# Designing a minibinder against a *Staphylococcus aureus* JAB domain protein

The target was a JAB domain-containing protein from *Staphylococcus aureus*.

Target sequence: MNKNYTYEILDIKQYYRKKHDERFKINTPVDIYEFIKEDVAHCTREKLIILGLDSSNSVLFSYVSSIGTVNSAMVHPRNIFQPLLLNNATSFIMIHQHPSGNLLNIVS

Starting minibinder: MITVRELMELIRRRLGLRVVVLDGDDEELEERRRRSRDDGDRRYDAYTFPVDGQEFDVVFVPVADLLRILREQ

Co-folded model of the target and the binder:
Amino acid sequence: MNKNYTYEILDIKQYYRKKHDERFKINTPVDIYEFIKEDVAHCTREKLIILGLDSSNSVLFSYVSSIGTVNSAMVHPRNIFQPLLLNNATSFIMIHQHPSGNLLNIVS
Amino acid sequence: MITVRELMELIRRRLGLRVVVLDGDDEELEERRRRSRDDGDRRYDAYTFPVDGQEFDVVFVPVADLLRILREQ
């Protein structure tokens, strides 16, 4: 974009694909697990996932905001707000994956 | 810029979230789902899920609350 001009924004586009045949409803914390479990299975990298919710707590979108290294993932708060505002989410679920997590939680 | 861990902890602290560990095999998770539906409890603030030897930290956040939390920093 040339710095010498003021621009009129004609349109803003998002690219997306259908994930479910209907909007997935979140009623309990187990529903969150069911929504993400296949996406996070076998993943070895640290991730931040944002689920944007409508006023009925149904999932509007899933967005992977960052993928980190073994040291830590970095995020700027504006990167969280952008998909939420563009899609009119009223609330969201923030999911942080720890590849070096607590293995004892699996045994119990 | 901030680490994801620091942001999650900030959100948990500012919203006063209680952390609940949801672990167990598939049968135990299904039983927890049934109990939650029957109790009608939908106040889920923060959770930890084990999946394939990994831990997932989860928070539910109203969008307006995130803006307020970050402004107060």
């Amino acid at each position: 974009m040339n710095k010498n001009y003021t621009y009129e924004i004609l349109d803003i586009k998002q690219y997306y694909r259908k994930k479910h045949d209907e909007r997935f409803k979140i009623n309990t914390p187990v529903d969150i697990y069911e929504f993400i479990k296949e996406d996070v299975a076998h993943c070895t990298r640290e991730k931040l996932i944002i689920l944007g919710l409508d006023s009925s707590n149904s999932v509007l979108f899933s967005y992977v905001s960052s993928i980190g290294t073994v040291n830590s993932a970095m995020v700027h708060p504006r990167n969280i707000f952008q998909p939420l505002l563009l899609n009119n989410a009223t609330s969201f679920i923030m999911i942080h994956q720890h590849p070096s997590g607590n293995l004892l939680n699996i045994v119990s | 810029m901030i680490t994801v861990r620091e942001l999650m902890e900030l959100i948990r602290r500012r919203l006063g979230l209680r952390v609940v560990v949801l672990d167990g095999d598939d049968e135990e998770l299904e039983e927890r789902r049934r109990r939650s539906r029957d109790d009608g409890d939908r106040r889920y603030d923060a959770y930890t899920f084990p999946v394939d030897g990994q831990e997932f930290d989860v928070v539910f956040v109203p969008v307006a609350d995130l803006l307020r939390i970050l402004r107060e920093q």

Every structure and binding outcome described here was predicted by computation, and none was measured.

## The third strand and the helices

The first mutant carried V58L in the binder's third strand, where valine rested against target I32 and I95. It ranked level with the reference, the best design so far and at this stage the starting one, so it was not kept. Leucine met the same partners, suggesting that its extra carbon was tolerated but added little.

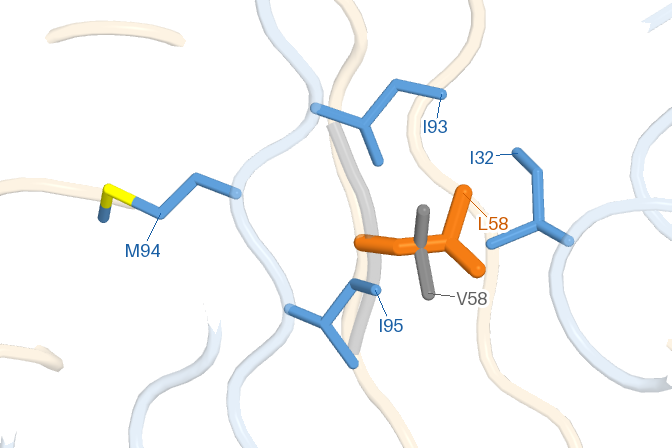
V58L beside target I32, I93, M94 and I95, with the old side chain in gray, the new one in orange and target residues in blue. Each close-up shows one of several predicted models, with close polar atoms joined by dashes; only those that persist from model to model count as bonds in the text.

L66F altered a leucine in the third helix that lay against target F81 and F92. The mutant was a better predicted binder and became the reference. Phenylalanine kept those contacts and also reached target I80, probably because its broad ring filled this hydrophobic, aromatic patch more completely.

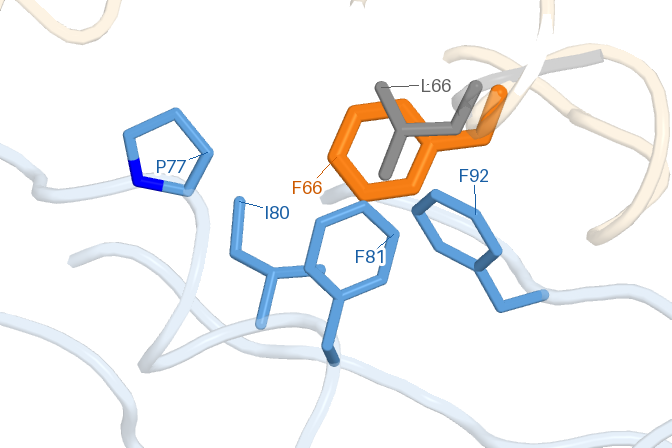
L66F among target P77, I80, F81 and F92.

In the second helix, D26R replaced an aspartate with no consistent target contact. Predicted binding was essentially unchanged, and the reference stood. Arginine reached target V30, but this peripheral contact apparently counted for little.

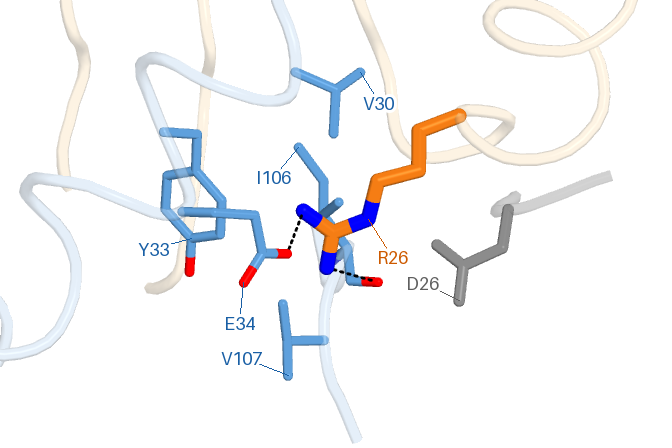
D26R near target V30, Y33 and E34, with the old binder superimposed on the new pose.

## The amino terminus and the sheet

M1D and F66N were made together, replacing the terminal methionine that touched target M74 and V75 and the ring that met I80, F81 and F92. The result was a large predicted loss, and the mutant was discarded. No reliable binding arrangement emerged. A small polar amide would suit the hydrophobic patch poorly, although the new terminal charge may also have contributed.

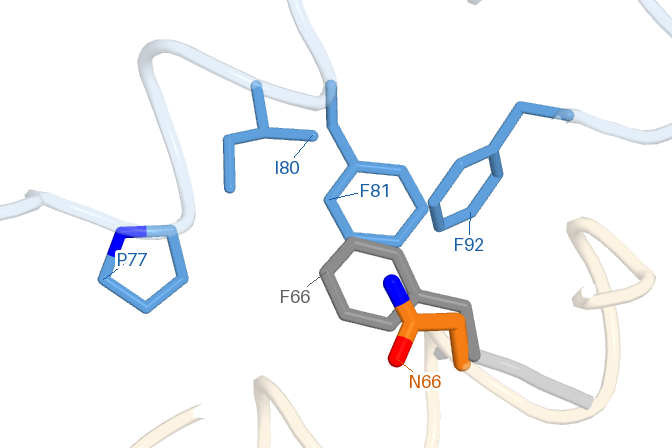
F66N with target P77, I80, F81 and F92.

The next mutant combined M1S with the second-strand substitutions D45Y and V51R. Binder M1 had lain against target M74 and V75, D45 had no stable partner, and V51 only grazed target K37. This combination ranked better and became the reference. Serine now touched target H76 and arginine lay against Y33, while the new tyrosine found no lasting contact. Arginine's long side chain can lie along an aromatic ring, which may have helped, but no substitution was tested alone.

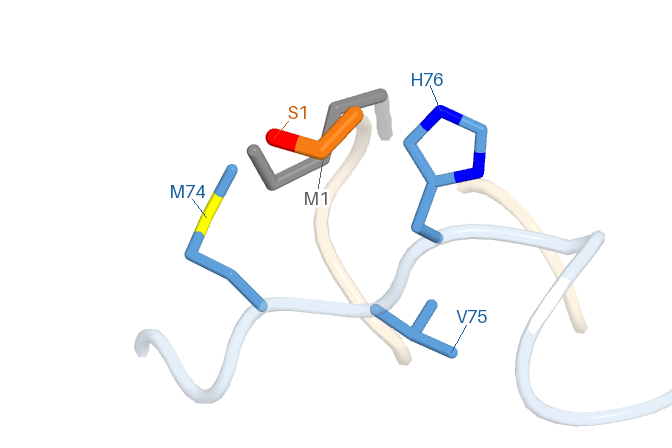
M1S beside target M74, V75 and H76.

L7D changed a first-helix leucine that contacted target V75 and M94, and the accompanying R33M changed a second-helix arginine beside target T28 and V30. The mutant was a far poorer predicted binder and was rejected. Its placement on the target was too uncertain to assign contacts. Burying a carboxylate between hydrophobic side chains seemed the likelier cause, though R33M could not be excluded.

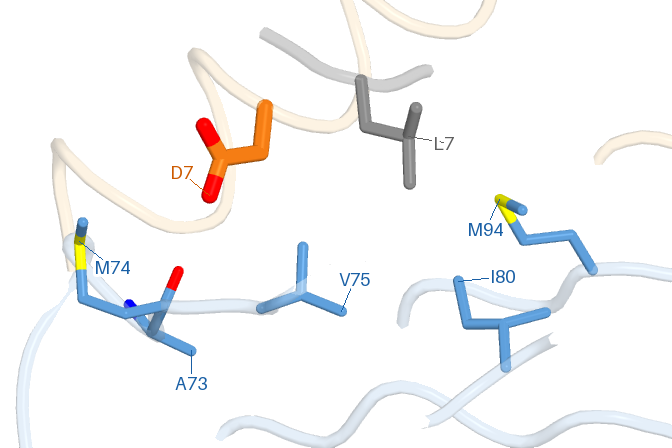
L7D near target V75, I80 and M94, with the mutant superimposed on the earlier design's pose.

R5D, in the first helix, was paired with F60K, in the third strand. Binder R5 had only brushed target H96, whereas F60 lay against target L53 and S91. The pair brought a predicted gain and was carried forward in the new reference. Aspartate hydrogen-bonded to H96, and lysine hydrogen-bonded to target N57 while resting on I93. Lysine offers a nonpolar stem and a polar tip, which plausibly suited this mixed surface, but either substitution could have produced the gain.

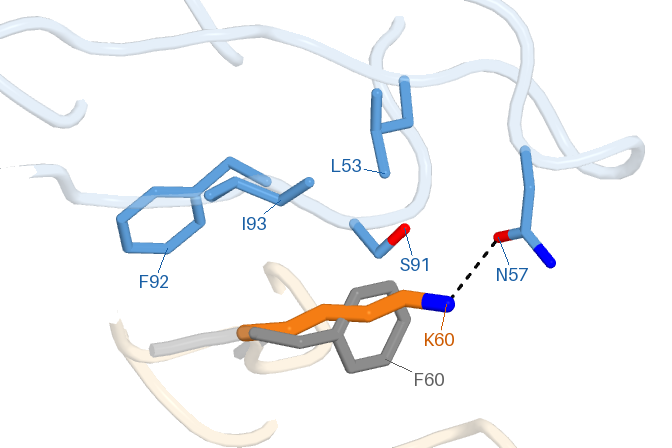
F60K with target L53, N57, S91 and I93.

## The strands and the second helix

F56G and D57G removed adjacent side chains from the third strand. Binder F56 had nestled among target Y33, I36, V40, I95 and Q97, while D57 bonded to H96 through its backbone and to H98 through its side chain. The mutant ranked far worse and was dropped. The backbone bond survived, but the ring's packing and the bond to H98 disappeared, as did the hydrogen bond from binder D52 to target Y33. An emptied hydrophobic site and a more flexible strand probably both contributed.

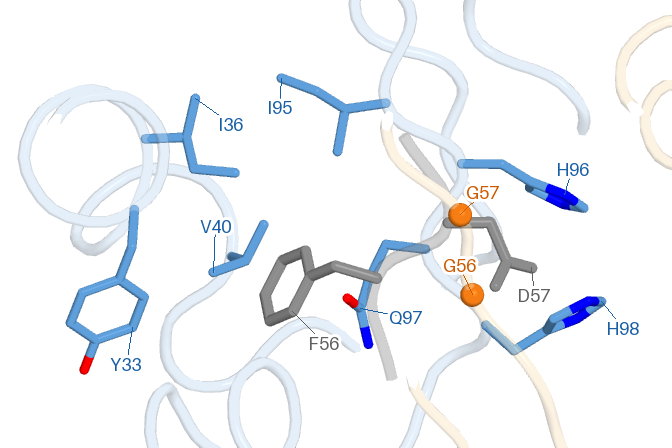
F56G and D57G with target Y33, I36, V40, I95, H96, Q97 and H98.

S36A affected a second-helix serine with no persistent target contact, and F49L a second-strand ring lying against target Y33. Together they were expected neither to help nor to hurt, and were not retained. Alanine stayed clear of the target, and leucine only skimmed P29 and Y33, implying that close packing from position 49 was dispensable here.

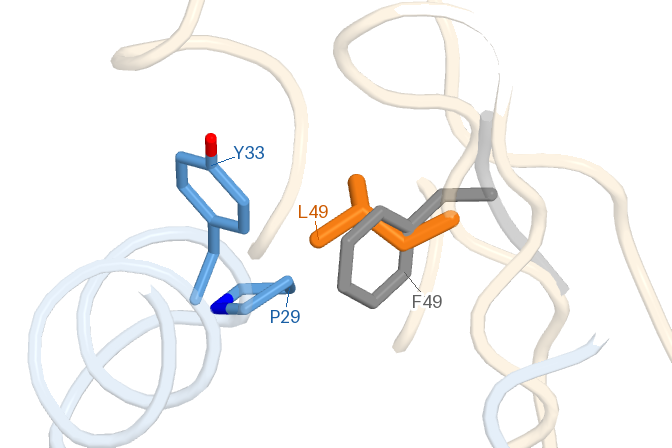
F49L beside target P29 and Y33.

Another mutant brought together E30L, R51F and F66I. Binder E30, in the second helix, had no regular partner, R51 rested on target Y33, and F66 met target I80, F81 and F92. It was expected to be a much weaker binder and was set aside. Leucine scarcely reached target V30. The new phenylalanine still touched Y33, but neighbouring binder D52 lost its hydrogen bond to that residue, and isoleucine no longer reached I80. Either loss could have mattered, and the latter mirrored the earlier gain from L66F.

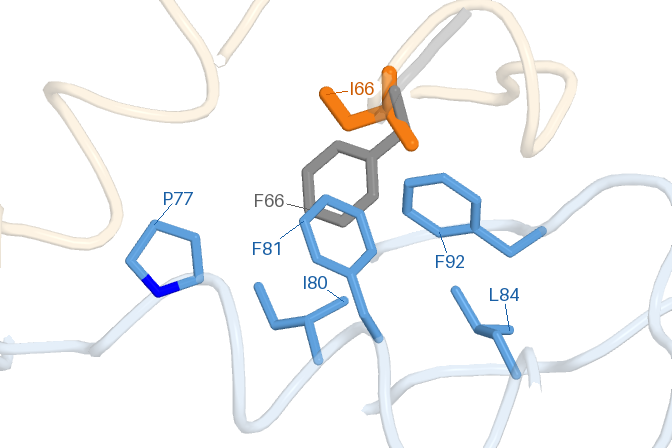
F66I among target P77, I80, F81, L84 and F92.

E27L and D38E, in the second helix and the following loop, changed residues that did not engage the target. They were combined with V59I, at a third-strand position whose backbone bonded to target M94. There was no clear predicted gain or loss, so the reference remained. The first two positions stayed out of contact, and isoleucine preserved the backbone bond.

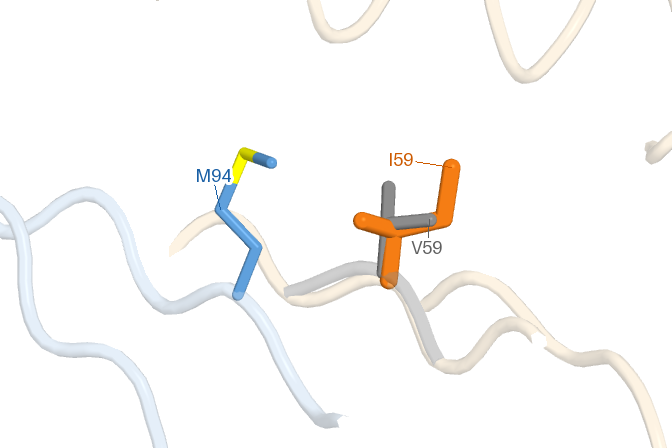
V59I next to target M94.

E30R and R37D reversed the charges of helix and loop residues lacking steady target contacts, while Y47V shortened a second-strand side chain that lay on target P29. The mutant ranked about the same and was not adopted. Arginine made only glancing contact with target V30, and aspartate made no lasting one. Valine still reached P29, so a ring appeared unnecessary there.

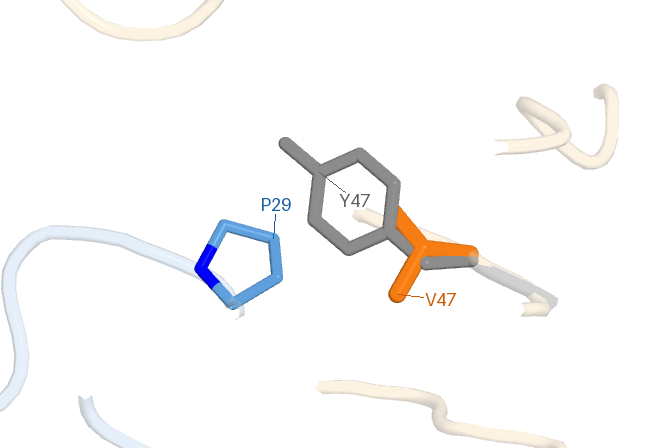
Y47V against target P29.

V59I was then examined alone, again at the backbone pairing with target M94. It too left predicted binding about where it was, and valine was retained. The hydrogen bond persisted, as might be expected when one β-branched, strand-favouring residue replaces another.

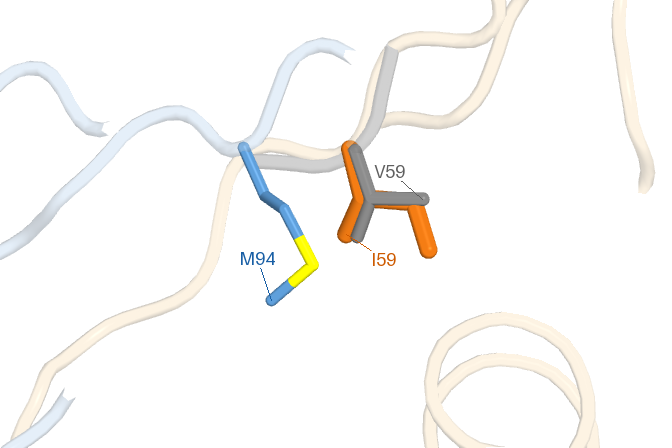
The single substitution V59I beside target M94.

## The loops and the third helix

D52L, E55T and V58W spanned the third strand and the loop before it. Binder D52 had hydrogen-bonded to target Y33, E55 had paired with the H98 backbone and touched H98 and S100, and V58 had contacted I95. The mutant was a poorer predicted binder and was not kept. Leucine gave up the Y33 bond and lay against target A41, and binder R51 also left Y33. Threonine kept the backbone pairing and reached target L103, while tryptophan spread across P29, I32, I93 and I95. This broader contact may not have repaid the lost interactions at Y33, or the bulky indole may itself have strained the fit.

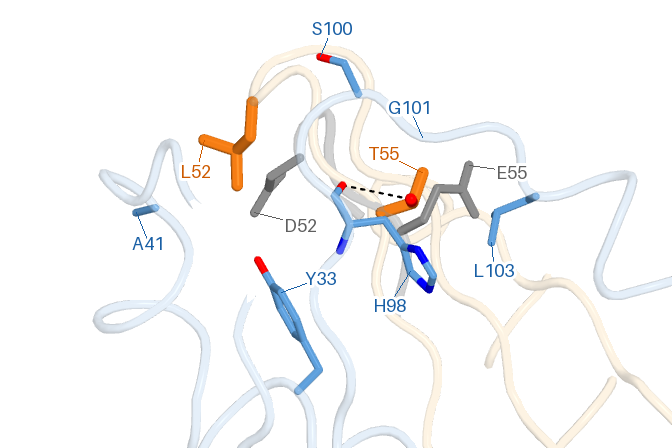
E55T and D52L with target Y33, A41, H98, S100 and L103.

R37Q, at a loop position without a settled partner, accompanied F66W and L70I in the third helix. Binder F66 had contacted target I80, F81 and F92, and L70 had contacted P77 and F81. The set was expected to hurt binding, and the reference was unchanged. Glutamine remained unengaged, tryptophan met P77, I80 and F92, and isoleucine only just reached P77. Neither helix position now packed against F81, suggesting that shape mattered here as well as hydrophobicity.

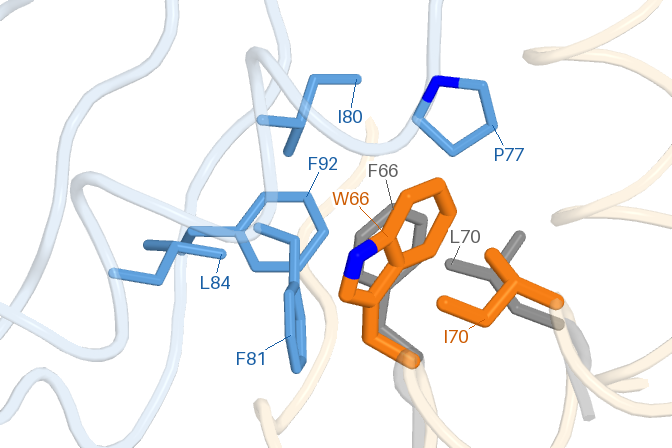
F66W and L70I among target P77, I80, F81, L84 and F92.

S1M restored the terminal methionine, in combination with E30R and R51L. Binder S1 had touched target H76, E30 had no fixed partner, and R51 had lain against target Y33. The mutant ranked worse and was discarded. Methionine contacted target M74 and H76, and the new arginine formed a salt bridge with target E34. Leucine, however, made no steady contact, and binder D52 again lost its bond to Y33. Because E30R had earlier appeared in a neutral mutant, R51L was a plausible cause, though S1M could have shared in the effect.

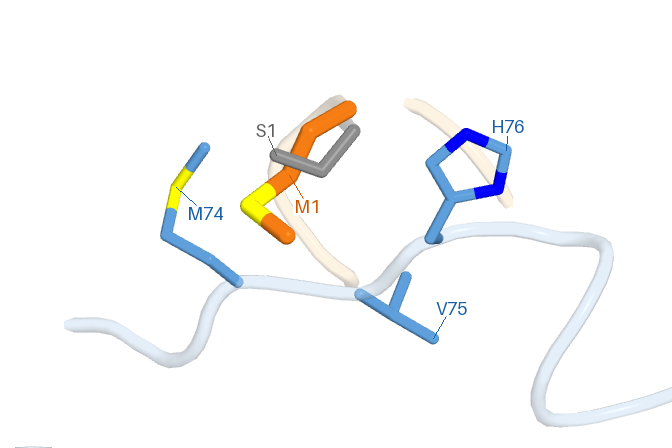
S1M beside target M74, V75 and H76.

## The assembled interface

The best design overall carried M1S, R5D, D45Y, V51R, F60K and L66F. It was a far better predicted binder than the starting design, and its interface was modelled with confidence.

Final minibinder: SITVDELMELIRRRLGLRVVVLDGDDEELEERRRRSRDDGDRRYYAYTFPRDGQEFDVVKVPVADFLRILREQ

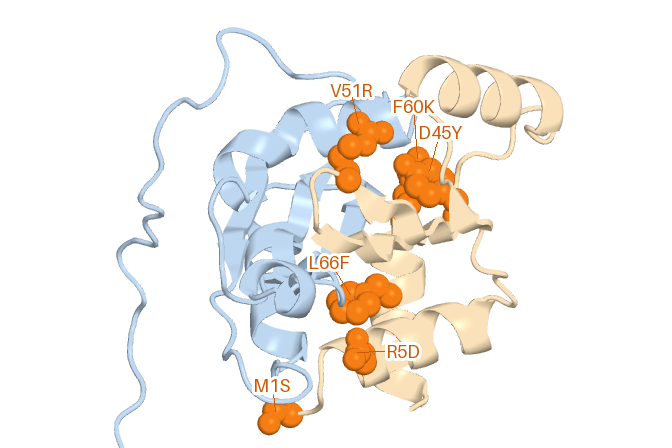
The final complex, with the target in pale blue, the binder in pale orange and side chains that differ from the start as orange spheres.

The predictions favoured a binder whose third strand paired, backbone to backbone, with target F92, M94, H96 and H98. Along that strand they favoured the aromatic F56, set among target Y33, I36, V40, I95 and Q97, together with D57 bonded to H98. Moderate aliphatic side chains sufficed at binder positions 58 and 59.

Hydrophobic contacts flanked the strand. Binder V4 lay against target L48, A73, V75 and H96, and L7 and M8 against M94, while V63, F66, L67 and L70 covered the surface around target F81. Phenylalanine at position 66 was the only substitution shown by itself to improve predicted binding. Polar residues were favoured at the margins, although only in combinations: binder R51 and D52 at target Y33, D5 at H96, and K60 at N57.

The mutants that fared worse, all with multiple substitutions, argued against a charge at position 7, glycines at 56 and 57, and asparagine, isoleucine or tryptophan at 66. They also argued against hydrophobic replacements at 51 or 52, which consistently cost the hydrogen bond to target Y33. Changes at peripheral binder positions such as 26, 27, 36 and 38 offered no clear predicted benefit.